The starting design is a nanobody modelled against a galectin from Bacteroidia, using all three CDR loops and part of its framework.

Target sequence: MVLSFNQNFPEKIINGTKIHTIHQDTTGRWKAGMKIQFATGARTEAYNQFHEAECTGVQDIEIRYTDMRGAVEIYIDGKHLGTWHRFMPPRSVNVADVLRLAVNDGFEGVTEFLNWFQRDFKGKVIHWTDVRY

Starting nanobody: EVQLVESGGGLVQPGGSLRLSCTASGMDFRYDNMGWYRQAPGNQRELAATISGGGGTYYADSVKGRFTISRDKNTVYLQMNSLKPEDTAVYYCHLEDIRDDPYGKDYWGQGTQVTVSS

This is the structural model for those sequences.
Amino acid sequence: MVLSFNQNFPEKIINGTKIHTIHQDTTGRWKAGMKIQFATGARTEAYNQFHEAECTGVQDIEIRYTDMRGAVEIYIDGKHLGTWHRFMPPRSVNVADVLRLAVNDGFEGVTEFLNWFQRDFKGKVIHWTDVRY
Amino acid sequence: EVQLVESGGGLVQPGGSLRLSCTASGMDFRYDNMGWYRQAPGNQRELAATISGGGGTYYADSVKGRFTISRDKNTVYLQMNSLKPEDTAVYYCHLEDIRDDPYGKDYWGQGTQVTVSS
């Protein structure tokens, strides 16, 4: 199955720093054993498949913005991974686990990750390695 | 404007065949993932078959060996052979947004009725 990526993610997929992607998967179709075809330029004449891997599994993810104080909760498979406090960093919980998720998804850190997922989100972590959360 | 237009549903006897088609318009979707989902009365919508832009195919266990999915650019086909009463459902064409937008959305056809009855 095809997934298309923006400018800097293709390089990170090839060099192994991006080891999963987070997708809505509203139908729940992604599962272990599916071939992942990595592309750029979806819906354009510049379309290009640059890589392939096998989906090794999926995990449910929920990103929940809780209030005006900038707290963001992250759940994997219904289990609390961590909480990031944008304005009160010492109140953050399991910061290392949240950072690991963000870096493994190809971001420089949690701030960039949450600039990308800037409101409530439910979906899947689509894996092509053995890393799990 | 994106539109998915389905055709080919109908009434058929057990053991019969039907061929569904769906054309996506509005953009070049040659490489997007397309497929067919089905929903019988009282049930949740379930995957029947899917095909990637690269031609990889995946089937629900309940239809393997009887259904064949294929595509020609923006048009996806489902050849349904050896139809059984349990294949009776509304069949929906599906187009998965493959772009890297966490808040993008998929597209669905209006559905075509398939009825397998004596």
């Amino acid at each position: 199955m095809v997934l298309s990526f923006n400018q800097n993610f293709p390089e990170k997929i090839i060099n192994g720093t991006k080891i999963h992607t987070i997708h809505q998967d509203t139908t729940g179709r992604w599962k272990a054993g599916m071939k992942i075809q990595f592309a750029t330029g979806a819906r354009t004449e510049a379309y290009n498949q640059f890589h392939e891997a096998e989906c090794t599994g999926v995990q449910d993810i929920e990103i929940r913005y809780t209030d005006m104080r900038g707290a963001v909760e992250i759940y994997i498979d219904g289990k609390h991974l961590g909480t990031w406090h944008r304005f009160m960093p010492p109140r953050s919980v399991n910061v290392a686990d949240v950072l690991r998720l963000a870096v493994n998804d190809g971001f420089e850190g949690v701030t960039e990750f949450l600039n990308w997922f800037q409101r409530d989100f439910k979906g899947k972590v689509i894996h092509w390695t053995d890393v799990r959360y | 404007e994106v539109q998915l237009v389905e055709s080919g549903g109908g009434l058929v006897q057990p053991g019969g065949s039907l061929r569904l088609s769906c054309t996506a318009s509005g953009m070049d979707f040659r490489y997007d993932n397309m497929g067919w989902y089905r929903q019988a009365p009282g049930n949740q919508r379930e995957l029947a078959a899917t095909i990637s832009g690269g031609g990889g195919t995946y089937y629900a266990d309940s239809v393997k060996g009887r259904f064949t999915i294929s595509r020609d650019k923006n048009t996806v086909y489902l050849q349904m052979n050896s139809l059984k009463p349990e294949d009776t459902a509304v069949y929906y064409c599906h187009l998965e947004d493959i772009r890297d937008d966490p808040y993008g959305k998929d597209y669905w056809g209006q559905g075509t009725q398939v009825t397998v009855s004596s």

Numbering is sequential along each chain, with no antibody scheme, and residues belong to the nanobody unless marked as the target's. CDR1 lies against target Met1, Val2, Arg43 and Tyr47, while CDR2 gathers around target Met1. CDR3 pairs its backbone with target Ser4 and reaches an aromatic patch that includes target Trp116, Phe117 and Phe121. Framework Tyr37 and Trp108 rest on target Thr27.

Every structure and every verdict on binding here is computed rather than measured. Each trial is compared with the template, the best design so far.

Trial 1. What does F29H do in CDR1?

Prediction: F29H is expected to hurt badly. Phe29 rests against target Arg43, and with histidine the complex cannot be placed reliably. A smaller, more polar ring may cover the arginine less well.

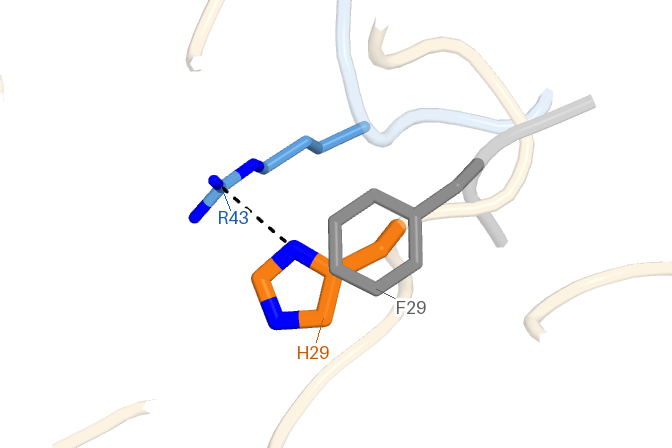
F29H beside target Arg43, with the old side chain gray, the new one orange and the target blue. Only one of the repeated predictions is pictured each time, with dashes for its possible hydrogen bonds; the text counts only contacts that most of the models share.

Trial 2. How does D97N in CDR3 fare?

Prediction: D97N should help, and it enters the template. Asp97 forms a salt bridge with target Arg43, whereas asparagine only grazes that residue and target His23. Glu96 also loses its hydrogen bond to target His23. These losses do not explain the gain, though with Asp32 already pairing with the arginine, a second carboxylate may be unnecessary.

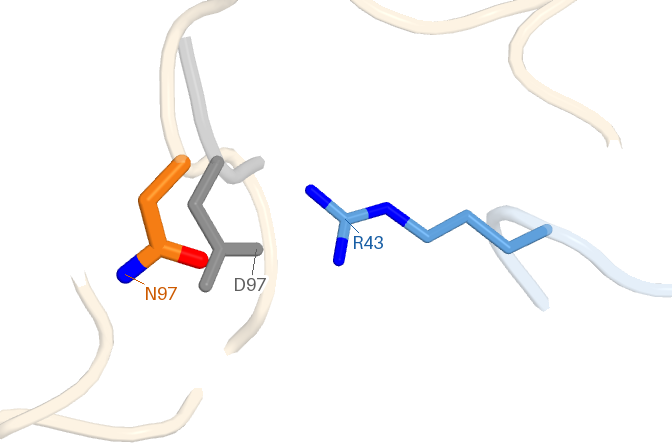
D97N beside target Arg43.

Trial 3. What follows from D32Y in CDR1?

Prediction: Expect D32Y to hurt greatly. Asp32 makes a salt bridge with target Arg43, which a bulky, neutral tyrosine cannot replace. No dependable arrangement emerges, suggesting that this charge pair helps anchor the loop.

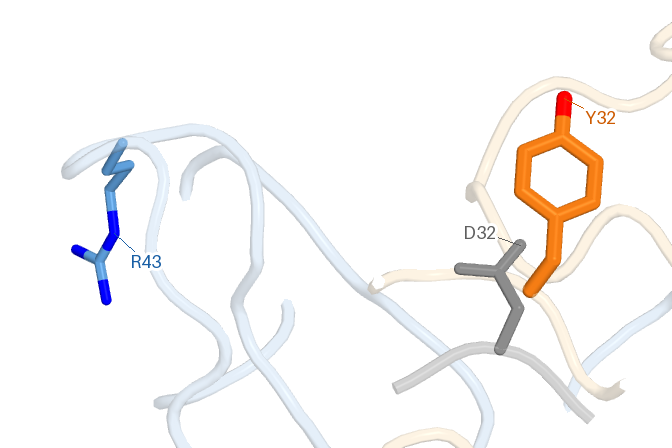
D32Y near target Arg43.

Trial 4. What happens with G56S/E96D/Y103W, spanning CDR2 and CDR3?

Prediction: Together they are expected to hurt. Ser56 only brushes the target. Asp96 keeps the salt bridge to target Arg29 but lacks glutamate's hydrogen bond to target Trp30. Trp103 still lies against target Phe117, Arg119 and Phe121, without tyrosine's hydrogen bonds to the target backbone. This trial cannot apportion the blame.

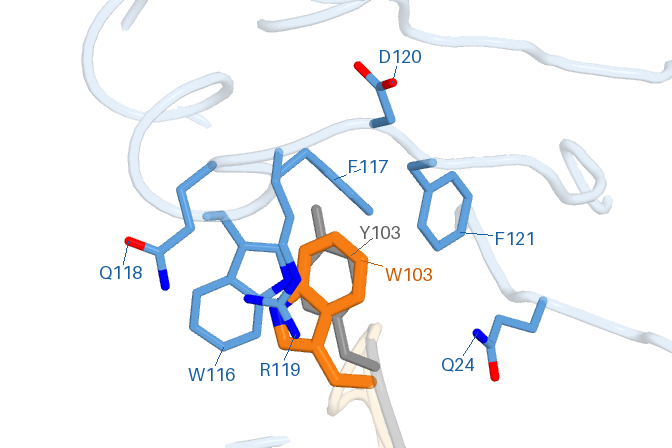
Y103W among target Phe117, Gln118, Arg119 and Phe121.

Trial 5. What is the effect of G54N in CDR2?

Prediction: G54N is expected to make little difference, so the template keeps glycine. Gly54 scarcely meets the target, while asparagine leans on target Gln37 and hydrogen-bonds to target Tyr47 and Gln49. The loss of Arg30's salt bridge to target Glu45 may offset those gains.

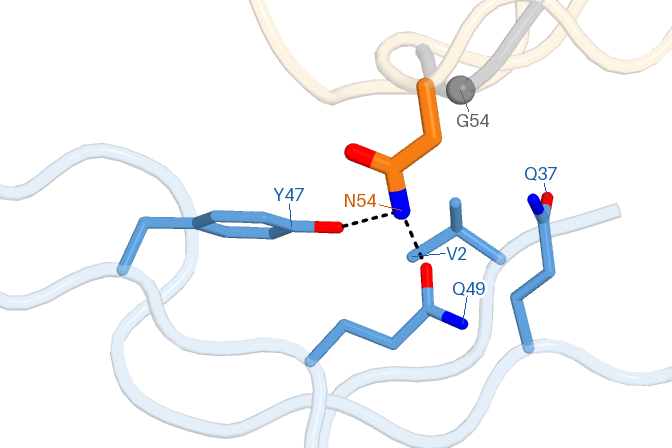
G54N with target Val2, Gln37, Tyr47 and Gln49.

Trial 6. How does Y31R in CDR1 compare?

Prediction: This substitution is likely to hurt. Both side chains lie against target Tyr47, so the contacts offer no clear reason. An aromatic ring may suit that partner better than a flexible, charged chain.

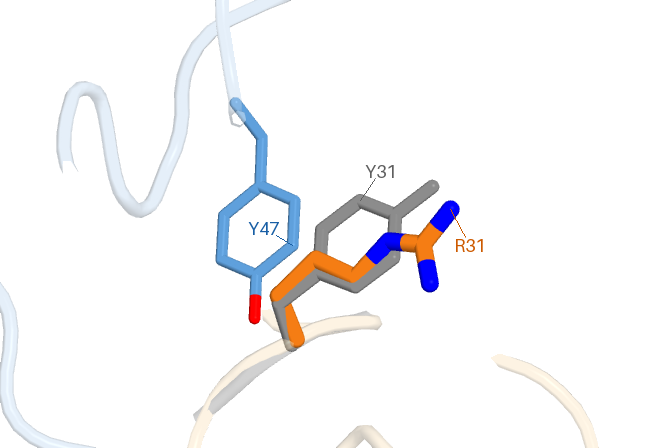
Y31R against target Tyr47.

Trial 7. What does E96D do alone?

Prediction: By itself, E96D is expected to hurt. The salt bridge to target Arg29 survives, but the hydrogen bond to target Trp30 goes, as does Asp106's to target Thr26. Aspartate, one carbon shorter, probably cannot reach both of glutamate's partners.

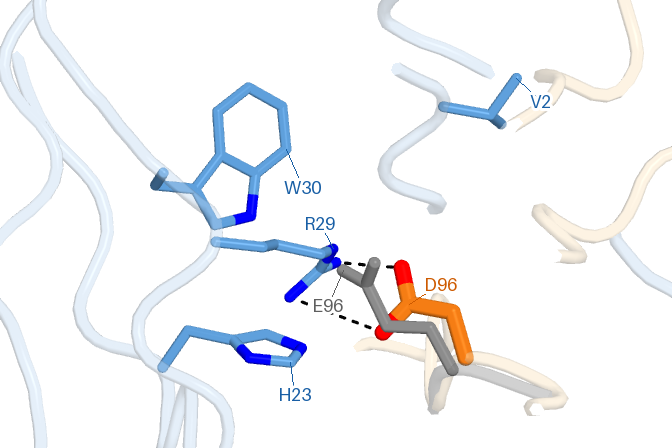
E96D near target His23, Arg29 and Trp30.

Trial 8. What comes of T50E/Y58L/G104N in CDR2 and CDR3?

Prediction: The set should hurt severely. Glu50 adds a salt bridge to target Arg29. Leu58 meets that arginine too, giving up tyrosine's contacts with target Met1 and Met34 and its hydrogen bond to the backbone of target Lys35. Position 104 stays marginal, and Asp100 loses its backbone pairing with target Ser4. Losing Tyr58 is a plausible cause, but no substitution is isolated.

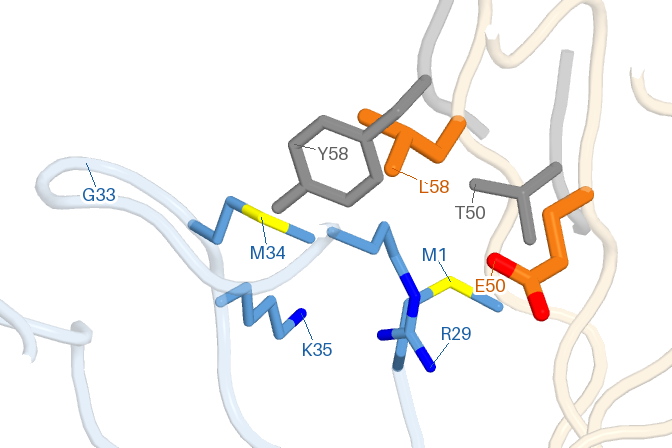
Y58L and T50E with target Met1, Arg29, Met34 and Lys35.

Trial 9. What about Y103V in CDR3?

Prediction: Y103V is expected to hurt. Tyrosine covers target Phe117, Arg119 and Phe121 and hydrogen-bonds to the backbone of target Gln118 and Arg119. Valine hardly reaches the surface, and new backbone hydrogen bonds from Arg99, Asp100 and Pro102 apparently do not compensate.

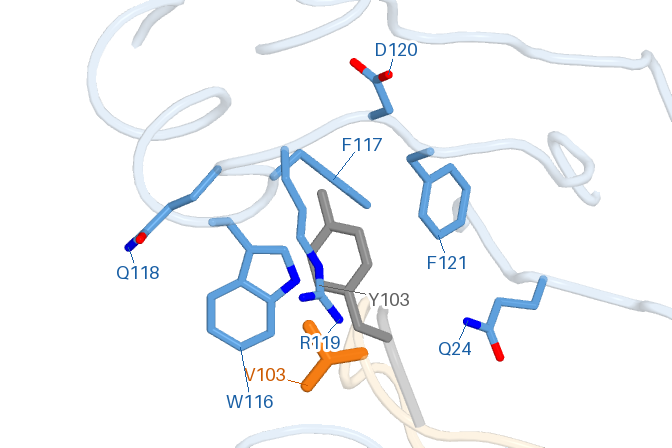
Y103V facing target Gln24, Phe117, Arg119 and Phe121.

Trial 10. How does the design respond to N33S in CDR1?

Prediction: N33S should hurt a great deal. Asn33 sits against target Met1 and Val2 and hydrogen-bonds to the latter's backbone. Serine holds no lasting contact, probably because it is too short. Nearby, Phe29 loses target Arg43 as Tyr31 takes it up.

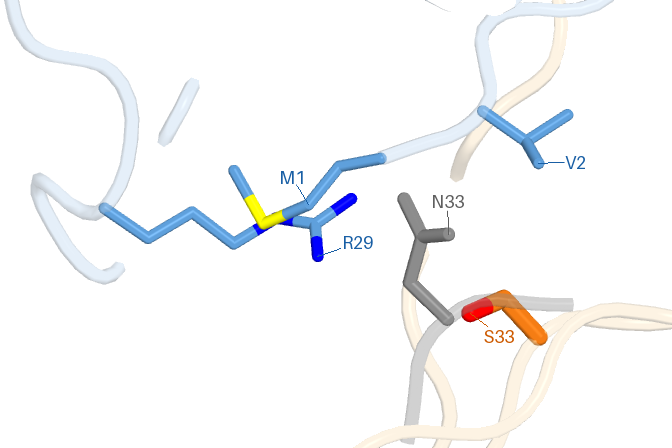
N33S near target Met1, Val2 and Arg29.

Trial 11. What does I98T change in CDR3?

Prediction: Expect it to hurt sharply. Threonine preserves the backbone pairing with target Ser4 and the contact with target Val2, but loses isoleucine's packing against target Ser4 and Ala42. The site seems to need a larger nonpolar side chain.

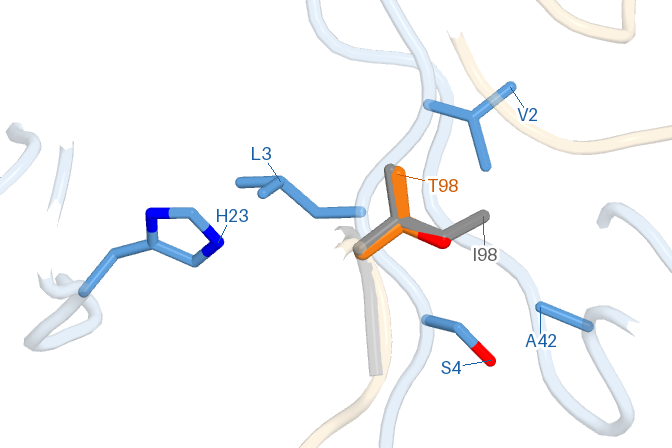
I98T among target Val2, Ser4 and Ala42.

Trial 12. How does H94Q fare at the base of CDR3?

Prediction: H94Q is expected to hurt. It trades histidine's packing against target Thr27 for a hydrogen bond to target Arg29. Thr50 and Glu96 gain hydrogen bonds, while Asp106 loses its bond to target Thr26 and Arg30 its salt bridge to target Glu45. The original contacts appear to be worth more.

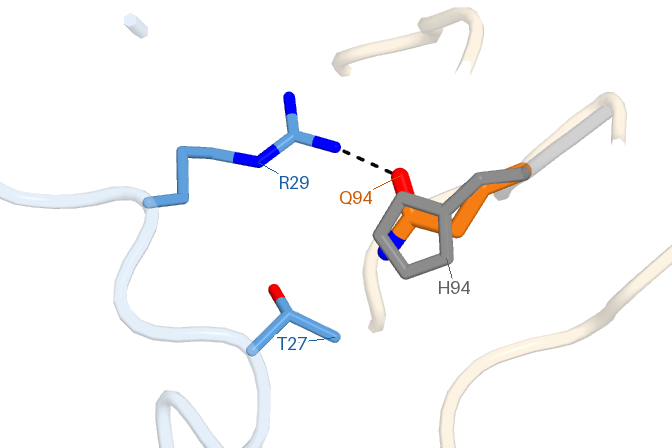
H94Q with target Thr27 and Arg29.

Trial 13. What results from D106N in CDR3?

Prediction: D106N is predicted to hurt badly. Both residues hydrogen-bond to target Thr26, so the contacts leave the drop unexplained. The negative charge itself may matter.

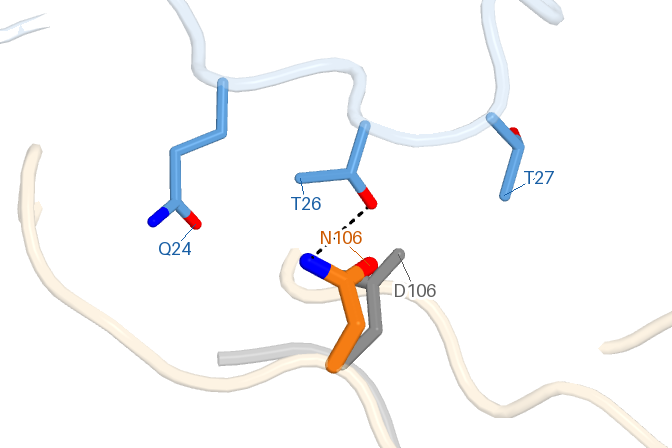
D106N beside target Gln24, Thr26 and Thr27.

Trial 14. What does N33D do in CDR1?

Prediction: N33D is expected to hurt greatly. Aspartate keeps the hydrogen bond to the backbone of target Val2 and gains a salt bridge to target Arg29. However, positions 33, 50 and 52 all stop packing against target Met1. Taken with N33S, this suggests that both asparagine's reach and its neutrality count.

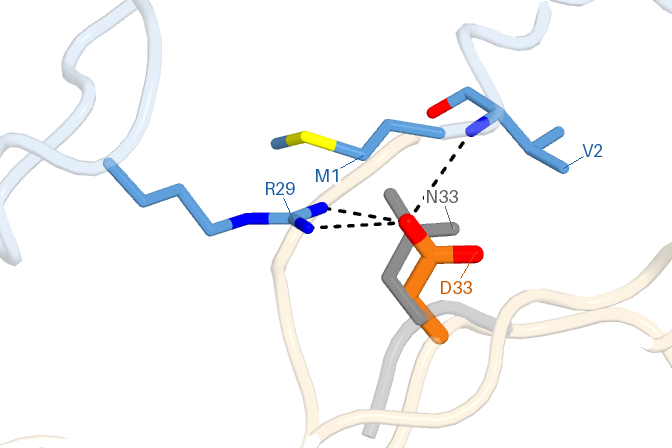
N33D near target Met1, Val2 and Arg29.

Trial 15. What happens with G56S/R99L/Y103W, spanning CDR2 and CDR3?

Prediction: This combination is expected to help, and all three join the template. Leu99 stays against target Arg43 without the like charge of Arg99, and its backbone hydrogen-bonds to target His23. Ser56 remains peripheral. Trp103 adds contact with target Asp120 but lacks tyrosine's hydrogen bonds. Relief of charge repulsion is a reasonable explanation, although R99L is not tested alone.

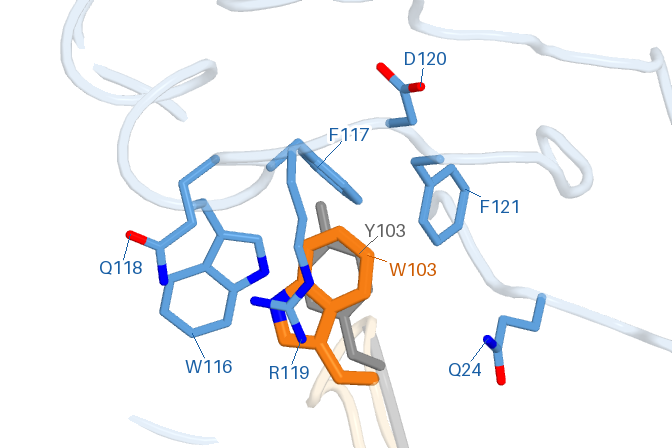
Y103W among target Phe117, Arg119, Asp120 and Phe121.

Trial 16. How does W103Y in CDR3 compare?

Prediction: W103Y should help, and it is kept. Tyrosine gives up the contact with target Asp120 and restores the hydrogen bonds to the backbone of target Gln118 and Arg119, while Asp100 regains target Phe9. The hydroxyl seems more useful than a larger ring, which implies that the previous gain comes from G56S, R99L or both.

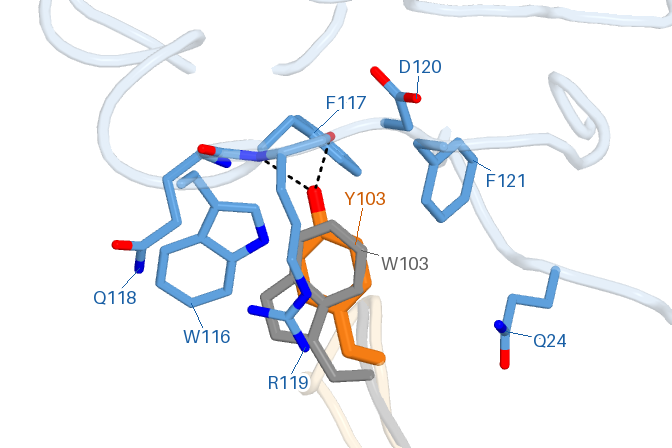
W103Y among target Phe117, Gln118, Arg119 and Phe121.

The best design overall carries G56S/D97N/R99L. Its interface is modelled with confidence, and it is predicted to bind far better than the start.

Final nanobody: EVQLVESGGGLVQPGGSLRLSCTASGMDFRYDNMGWYRQAPGNQRELAATISGGGSTYYADSVKGRFTISRDKNTVYLQMNSLKPEDTAVYYCHLENILDDPYGKDYWGQGTQVTVSS

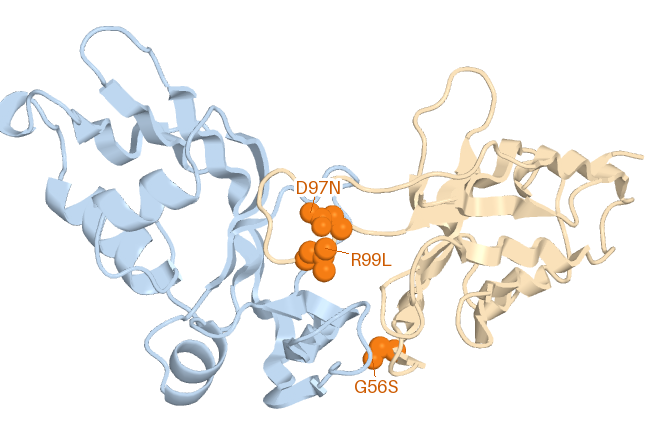
The final complex, with the target pale blue, the nanobody pale orange and the G56S/D97N/R99L side chains as orange spheres.

The predictions favor a binder that holds the target's first strand closely, with a neutral amide at 33, a sizeable nonpolar side chain at 98, and backbone pairing from 98 and 100 to target Ser4. Tyr58 probably contributes beside target Met1. On the aromatic patch, Pro102 supplies packing, and position 103 does best with tyrosine's ring and hydroxyl.

Around target Arg43, they favor Phe29 and an acidic Asp32, with neutral residues at 97 and probably 99. Elsewhere they prefer an aromatic Tyr31, the ring of His94, the longer acid Glu96 and a charged Asp106. They argue against shortening side chains that already reach the target, and against trading established packing for a new salt bridge or hydrogen bond to target Arg29.